The binder covered a helical surface of a GreA/GreB transcription elongation factor N-terminal domain-containing protein from Phycisphaerae. This surface was rich in arginine, with small alanines and larger hydrophobic side chains among the charges. All structures and binding effects reported here were calculated, and none was measured.

Target sequence: MQSVTVILEHRDHTDLIKLLETRIRSERARAAAYKRLDDHSNAYFSKMEHERLVELKEAMVSGLQHLDDGNA

Starting nanobody (VHH) sequence: QVQLQESGGGLVQAGGSLRLSCAASGTILSDYVVGWYRQAPGKERELVAGIFPDGFTLYADSVKGRFTISRDNAKNTVYLQMNSLKPEDTAVYYCAVERYSAYSDGIELEYWGQGTQVTVSS

Predicted starting complex, target first:
């Protein structure tokens, strides 16, 4: 497994969180739409993607809160 | 205040076509998930087609290949082109505008039009 580290201005970090929030809304909406259509496989996939993106957003928010003080 | 106005319904013979419109004021439709729903007498309201901010579309199996949802951002309007209409397509058709929260499990915004009647005679 490989990881990538980037350095971002706070403004750019905030903008990426907003893009992530748009994606979170989309996956939640897809899950709901697929459920209304009784497409349970796609509803489940979209629900799992939604949960993964929420976790990613929470991690990015935690990183922002800790960057300036160096504690974690 | 968000208002949705549906139009384009009416009476049509089987095999015919209709184009429904959902025009919005007070919001920008391309920021929302827009769905067309229908409700026939004695039946539950069902999702027919949806269009997402990124342009993704989906359809109920009963209308795939016959109905097309589209969006004209300049007119702030979403359309439902209905071809090869069948008597079982007879229903009141509603547009709905939805936005899900990024912060909670609920729908943040939900607005419904008043509906337009589509009647398909045999």
């Amino acid at each position: 497994m490989q990881s990538v580290t980037v350095i971002l201005e706070h403004r750019d970090h905030t903008d990426l969180i907003k893009l992530l929030e748009t994606r979170i809304r989309s996956e939640r909406a897809r899950a709901a739409a697929y459920k209304r259509l009784d497409d349970h496989s796609n509803a489940y996939f979209s629900k799992m993607e939604h949960e993964r993106l929420v976790e990613l957003k929470e991690a990015m928010v935690s990183g922002l809160q800790h960057l300036d003080d160096g504690n974690a | 205040q968000v208002q949705l106005q549906e139009s384009g319904g009416g009476l049509v013979q089987a095999g015919g076509s209709l184009r429904l419109s959902c025009a919005a004021s007070g919001t920008i439709l391309s920021d929302y998930v827009v769905g067309w729903y229908r409700q026939a007498p004695g039946k539950e309201r069902e999702l027919v087609a949806g269009i997402f901010p990124d342009g993704f579309t989906l359809y109920a199996d009963s209308v795939k290949g016959r109905f097309t949802i589209s969006r004209d951002n300049a007119k702030n309007t979403v359309y439902l082109q209905m071809n090869s209409l069948k008597p079982e397509d007879t229903a009141v058709y509603y547009c709905a505008v939805e936005r899900y929260s990024a912060y909670s499990d609920g729908i943040e915004l939900e607005y419904w039009g008043q509906g337009t009647q589509v009647t398909v005679s045999s």

Residues are numbered sequentially along each chain, not by an antibody scheme. In the starting model, the nanobody's CDR2 loop lay against target residues Ala29 to Tyr34, CDR3 reached from Glu21 to Arg36, and the framework met Ala33, Arg36 and Leu37. Each variant was compared with the baseline, meaning the best design so far.

## Variant 1: position 33

Threonine in place of Val33, in CDR1, was predicted to improve binding. Valine had only grazed target Ala29, whereas threonine packed against it. Binder Phe52 and Pro53 also gained contacts with target Ala33 and Ser26, and binder Asp54 formed a salt bridge to target Arg23. A similarly sized but more polar side chain may have helped CDR2 settle on the helix. This variant became the baseline.

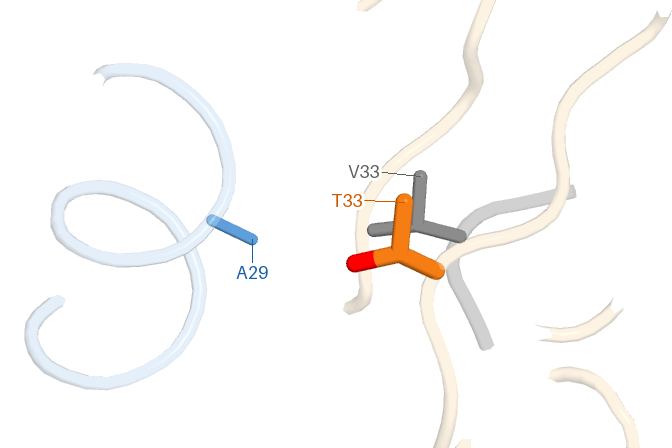
Threonine in place of Val33 near target Ala29, with the old side chain gray, the new one orange and target residues blue. The close-ups each come from a single predicted structure, whose polar contacts are dashed; some don't hold up in repeat predictions, and the text doesn't count them.

## Variant 2: position 58

With valine in place of Leu58, in CDR2, the nanobody was expected to be a weaker binder. Leucine had packed on target Ala33 and Tyr34; valine touched Tyr34 and Leu37 instead. The CDR2 contacts gained with Thr33 also disappeared, suggesting that the shorter side chain seated the loop less well.

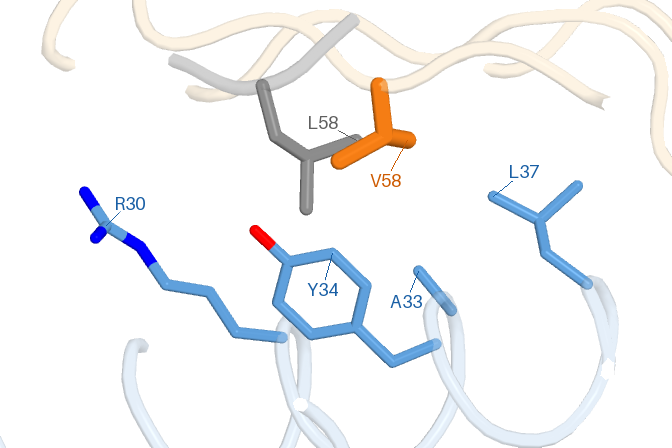
Valine in place of Leu58, with target Ala33, Tyr34 and Leu37.

## Variant 3: position 54

The calculation disfavored leucine in place of Asp54, in CDR2. Aspartate had formed salt bridges with target Arg23 and Arg30 and hydrogen bonds with Ser26. Leucine merely brushed target Leu19, Thr22 and Arg23, so the loss probably came from removing a negative charge from a positive, polar site.

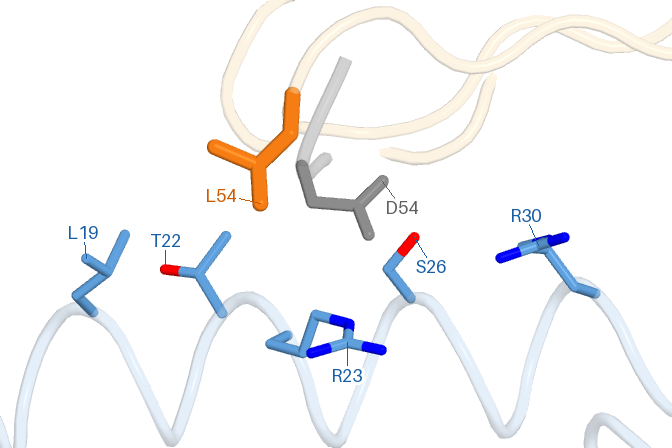
Leucine in place of Asp54, with target Arg23, Ser26 and Arg30.

## Variant 4: position 52

Glutamine in place of Phe52, in CDR2, was predicted to diminish binding. The ring had covered target Ala29, Arg30 and Ala33. Glutamine hydrogen-bonded to Ser26 and Arg30 but left both alanines, and binder Asp54 lost its bridge to target Arg23. The new polar bonds apparently did not repay the lost nonpolar packing.

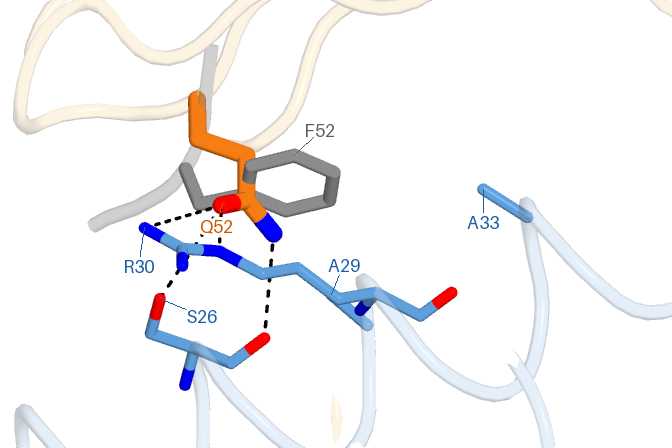
Glutamine in place of Phe52, with target Ser26, Ala29, Arg30 and Ala33.

## Variant 5: position 31

Glutamate in place of Asp31, in CDR1, left predicted binding about the same. Aspartate had only skimmed target Arg25, and glutamate made no lasting contact, so little was at stake. The swap was not kept.

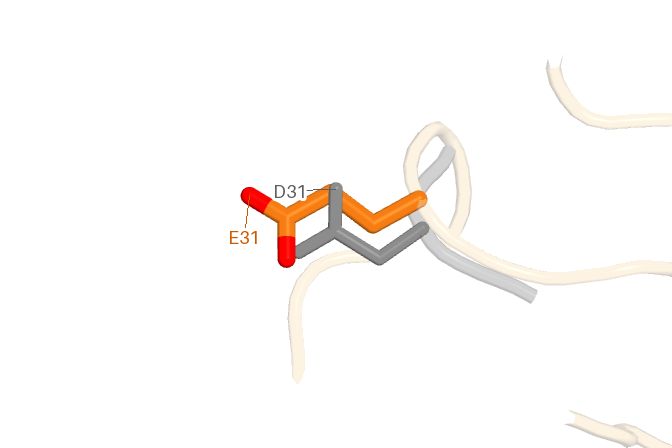
Glutamate in place of Asp31, with no target residue close enough to be drawn.

## Variant 6: positions 52 and 54

A variant with isoleucine in place of Phe52 and leucine in place of Asp54 was far inferior by the score. Isoleucine packed on target Ser26, Ala29 and Arg30 but missed Ala33. Leucine kept only packing on Ser26, without aspartate's salt bridges or hydrogen bonds. The drop exceeded that for Leu54 alone, suggesting an added cost from losing the ring, although isoleucine was not tried separately.

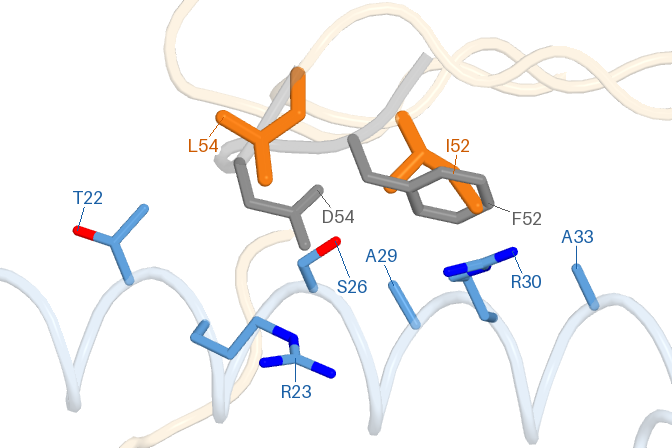
Isoleucine in place of Phe52 and leucine in place of Asp54, with target Arg23, Ser26, Ala29, Arg30 and Ala33.

## Variant 7: position 101

Threonine in place of Ser101, in CDR3, was neither favored nor disfavored by the calculation. Serine had no persistent contact in the baseline, while threonine made a backbone hydrogen bond to target Arg28. Neighboring binder residues also reached target Ile24, Ala32 and His50. These additions brought no clear predicted benefit, and serine stayed.

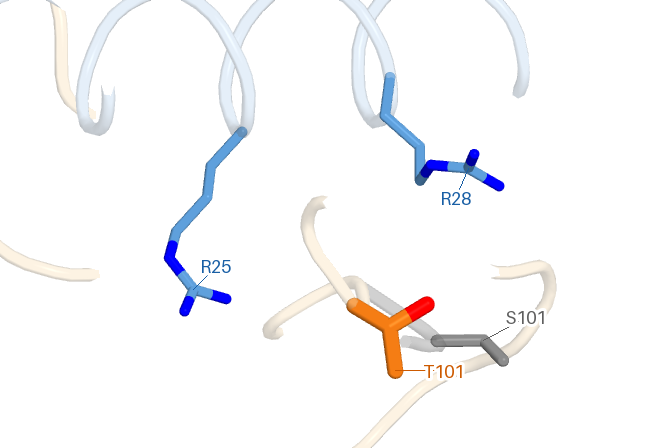
Threonine in place of Ser101 near target Arg25 and Arg28, with the old binder laid onto the new pose.

## Variant 8: position 53

Leucine in place of Pro53, in CDR2, was predicted to impair binding. Proline had rested on target Ser26, whereas leucine packed on Thr22 and Arg25. Binder Asp54 lost its backbone hydrogen bond to Ser26, so proline's rigid ring may have been holding the loop in a useful shape.

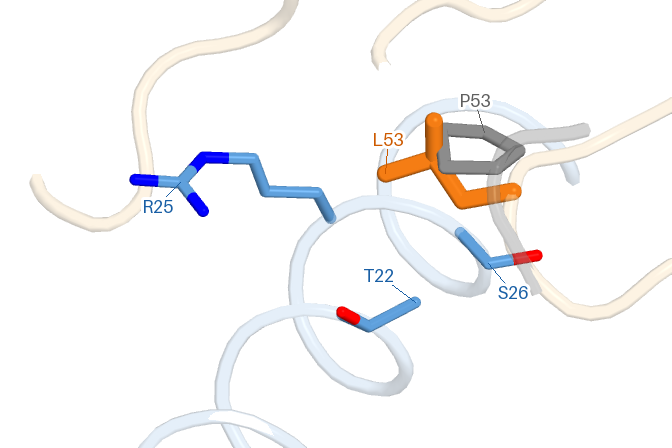
Leucine in place of Pro53, with target Thr22, Arg25 and Ser26.

## Variant 9: position 56

Glycine in place of Phe56, in CDR2, was predicted to boost binding. Phenylalanine had packed on target Arg30, which glycine scarcely reached, and binder Asp54 lost a hydrogen bond to target Ser26. CDR3, however, gained contacts: binder Tyr100 with target Ala32, Ala102 with target His50, and Tyr103 with target Val54. Glycine may have eased the CDR2 turn or let the nanobody shift, though the local contacts did not explain the gain. The new baseline carried Thr33 and Gly56.

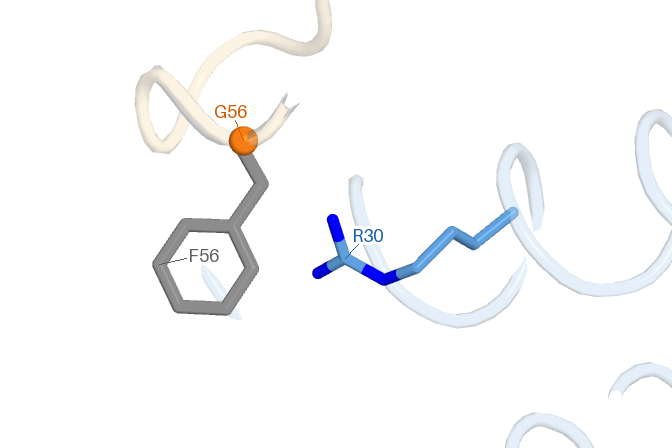
Glycine in place of Phe56, with target Arg30.

## Variant 10: position 33

Serine in place of Thr33 gave about the same expected binding, and threonine was retained. Serine barely reached target Ala29, on which threonine had packed. That packing was therefore unlikely to explain threonine's advantage over valine by itself; the hydroxyl shared by serine and threonine may have mattered more.

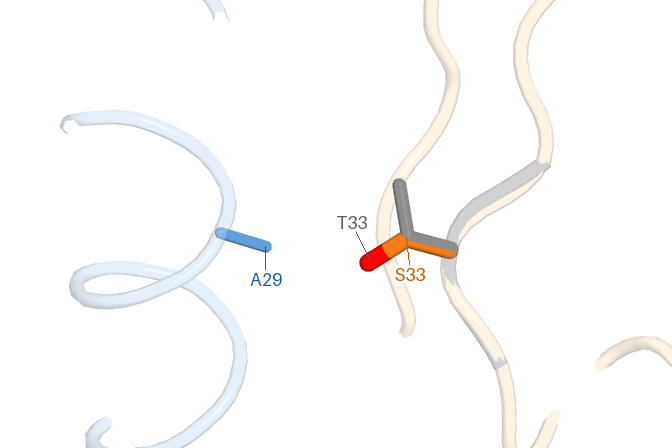
Serine in place of Thr33, with target Ala29.

## Variant 11: positions 52 and 103

Combining glutamine in place of Phe52 with leucine in place of Tyr103, in CDR3, gave a design that was inferior by the score. Glutamine again hydrogen-bonded to target Arg30 and left Ala29 and Ala33. Tyrosine had packed on target Val54 and Lys57 and hydrogen-bonded to the lysine, which leucine only grazed. Since glutamine alone had been disfavored earlier, the cost of Leu103 remained uncertain.

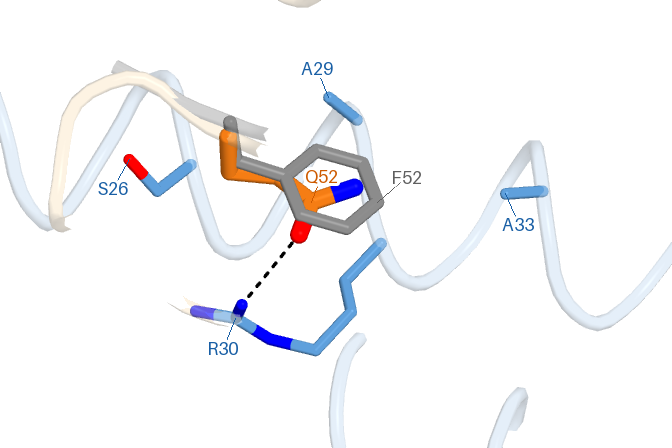
Glutamine in place of Phe52, with target Ser26, Ala29, Arg30 and Ala33.

## Variant 12: position 102

With histidine in place of Ala102, in CDR3, predicted binding was essentially unchanged. Alanine's backbone hydrogen bond to target His50 gave way to packing on Ile24 and Arg25, while binder Tyr103 stopped packing on target Lys57. The site evidently had room for a larger side chain, but gains and losses seemed to cancel, and alanine stayed.

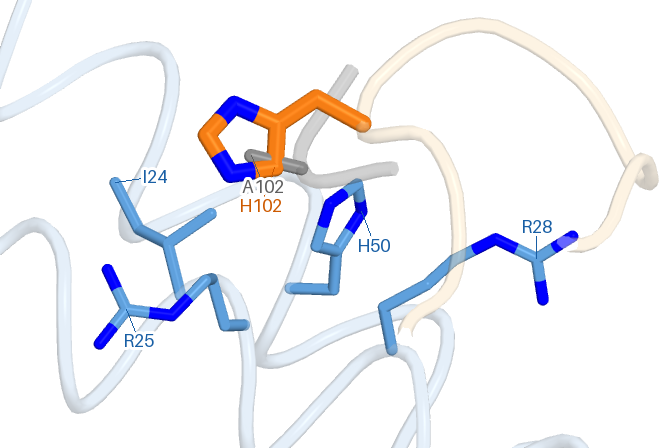
Histidine in place of Ala102, with target Ile24, Arg25, Arg28 and His50.

## Variant 13: position 107

Aspartate in place of Ile107, in CDR3, made no clear difference to the calculation and was not adopted. Isoleucine had brushed target Arg36, and aspartate brushed Arg28 without forming a salt bridge. Merely placing a negative charge near the arginines appeared insufficient.

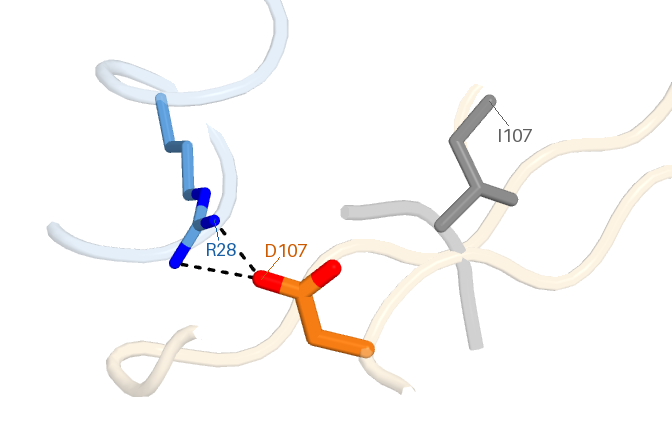
Aspartate in place of Ile107 near target Arg28, with the old binder laid onto the new pose.

## Variant 14: position 58

Lysine in place of Leu58 was expected to make a much weaker binder. It packed on and hydrogen-bonded to target Tyr34 but lost leucine's contact with Ala33. CDR3 also rearranged, leaving target His50 and Val54. A positive charge was probably ill suited to a nonpolar patch flanked by arginines.

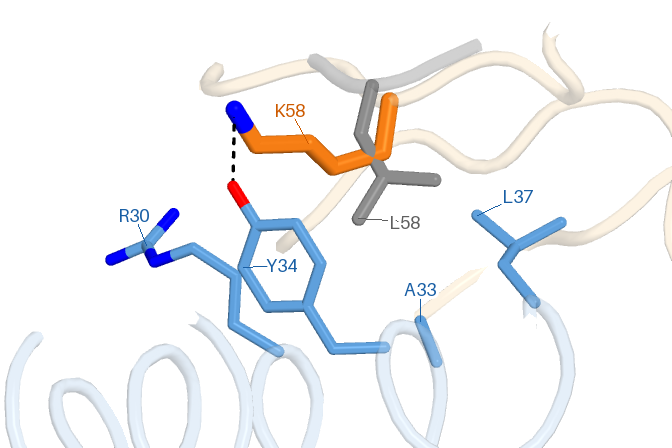
Lysine in place of Leu58, with target Arg30, Ala33, Tyr34 and Leu37.

## Variant 15: position 100

Phenylalanine in place of Tyr100, in CDR3, was level with the baseline by the score. The ring still packed on target Arg28, Ala29 and Ala32, but the hydrogen bond to Arg36 disappeared with the hydroxyl. That bond therefore seemed dispensable, although tyrosine was kept.

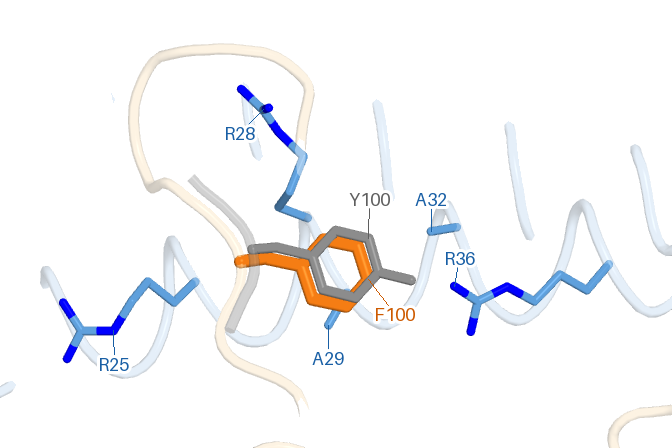
Phenylalanine in place of Tyr100, with target Arg28, Ala29, Ala32 and Arg36.

## Variant 16: position 58

The calculation strongly disfavored tyrosine in place of Leu58. Tyrosine packed on target Ala33 and Leu37 but not Tyr34, and binder framework residue Leu47 lost its hold on Ala33 and Leu37. The bulky ring may have crowded out this neighbor. Like valine and lysine, it failed to span Ala33 and Tyr34 as leucine had.

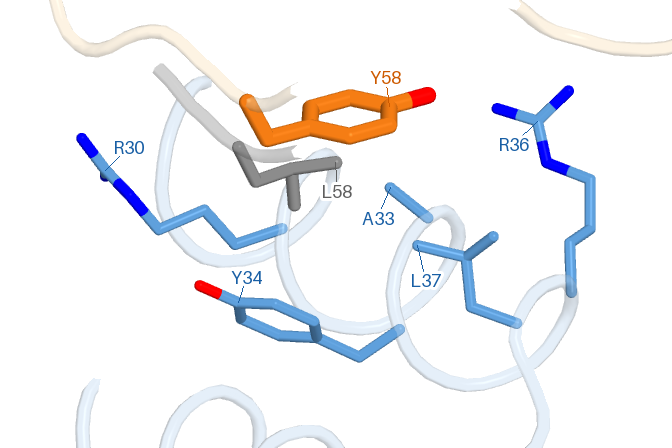
Tyrosine in place of Leu58, with target Ala33, Tyr34 and Leu37.

## Variant 17: position 54

Glutamate in place of Asp54 was predicted to impair binding sharply. It kept the salt bridge to target Arg30 and hydrogen-bonded to Ser26, but aspartate's backbone hydrogen bond and packing on Ser26 were lost, as was binder Pro53's contact there. Together with the leucine result, this suggested that the site needed both a negative charge and a short side chain.

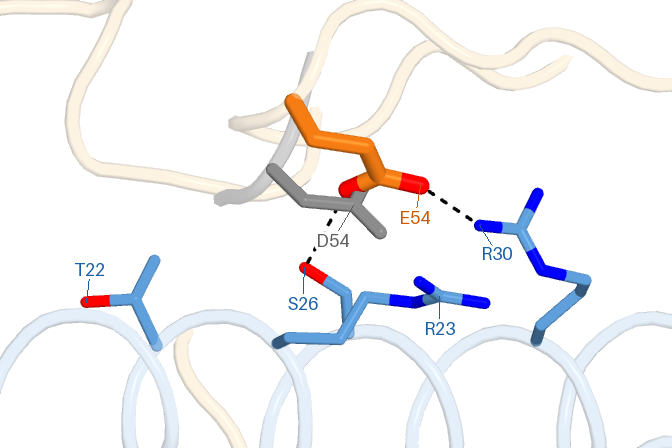
Glutamate in place of Asp54, with target Ser26 and Arg30.

## Variant 18: positions 29 and 102

Serine in place of Leu29, in CDR1, together with valine in place of Ala102, was favored by the calculation. Neither residue at binder position 29 held a lasting contact with the target. Valine exchanged alanine's backbone hydrogen bond to target His50 for packing on Glu21, Ile24 and Arg25. Binder Asp31 also packed on target Arg25, while binder Tyr100 lost target Ala32 and Arg36, and Tyr103 lost target Val54.

Valine's compact, nonpolar shape plausibly suited Ile24 and the aliphatic stems of the charged residues. However, histidine had made similar contacts without benefit, and neither swap was tried alone, so the credit could not be assigned. Both were carried forward.

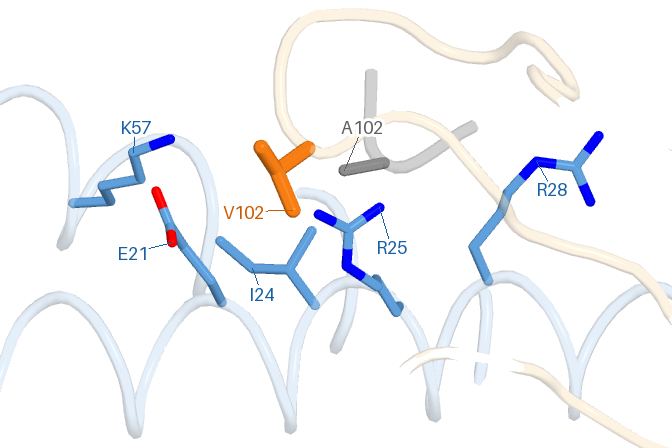
Valine in place of Ala102, with target Glu21, Ile24 and Arg25.

## The resulting design

The best design carried Ser29, Thr33, Gly56 and Val102. It was expected to be a much stronger binder than the starting nanobody, and its interface was modelled with confidence.

Final sequence: QVQLQESGGGLVQAGGSLRLSCAASGTISSDYTVGWYRQAPGKERELVAGIFPDGGTLYADSVKGRFTISRDNAKNTVYLQMNSLKPEDTAVYYCAVERYSVYSDGIELEYWGQGTQVTVSS

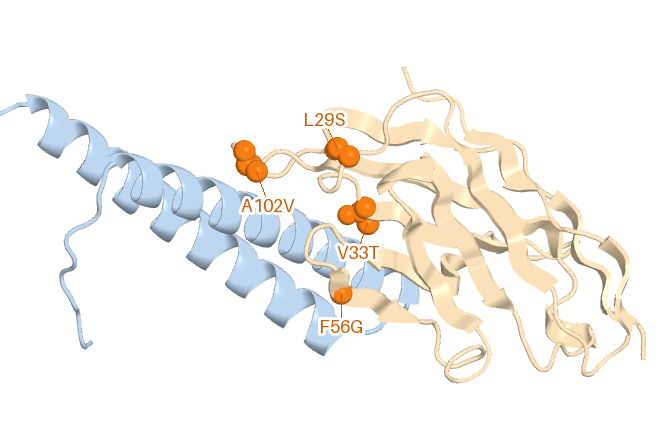
The final complex, with the target pale blue, the binder pale orange and side chains that differ from the start as orange spheres.

## What the predictions favored

The predictions favored closely fitted nonpolar packing over target Ala29, Ala33, Tyr34 and Leu37. Binder position 52 did best with an aromatic ring, and position 58 with leucine, alongside framework Leu47. At target Ser26 and Arg30, the preferred arrangement was rigid Pro53 followed by the short acid Asp54. A small hydroxyl-bearing residue suited binder position 33, and glycine was preferred to phenylalanine at 56.

In CDR3, either tyrosine or phenylalanine at 100 covered target Arg28 and Ala29. Val102 covered target Ile24, though it was favored only in combination with Ser29. Acidic residues met the target's positive charges in the final model, with Glu98 at Arg36, Asp105 at Arg28 and Lys47, and Glu108 at Arg25, but no swap tested these pairs.

The calculations argued against shortening, enlarging or charging binder Leu58, lengthening or neutralizing Asp54, putting leucine in place of Pro53, and trading the Phe52 ring for hydrogen bonds. The swaps tried at binder positions 31, 101 and 107 offered no clear predicted gain.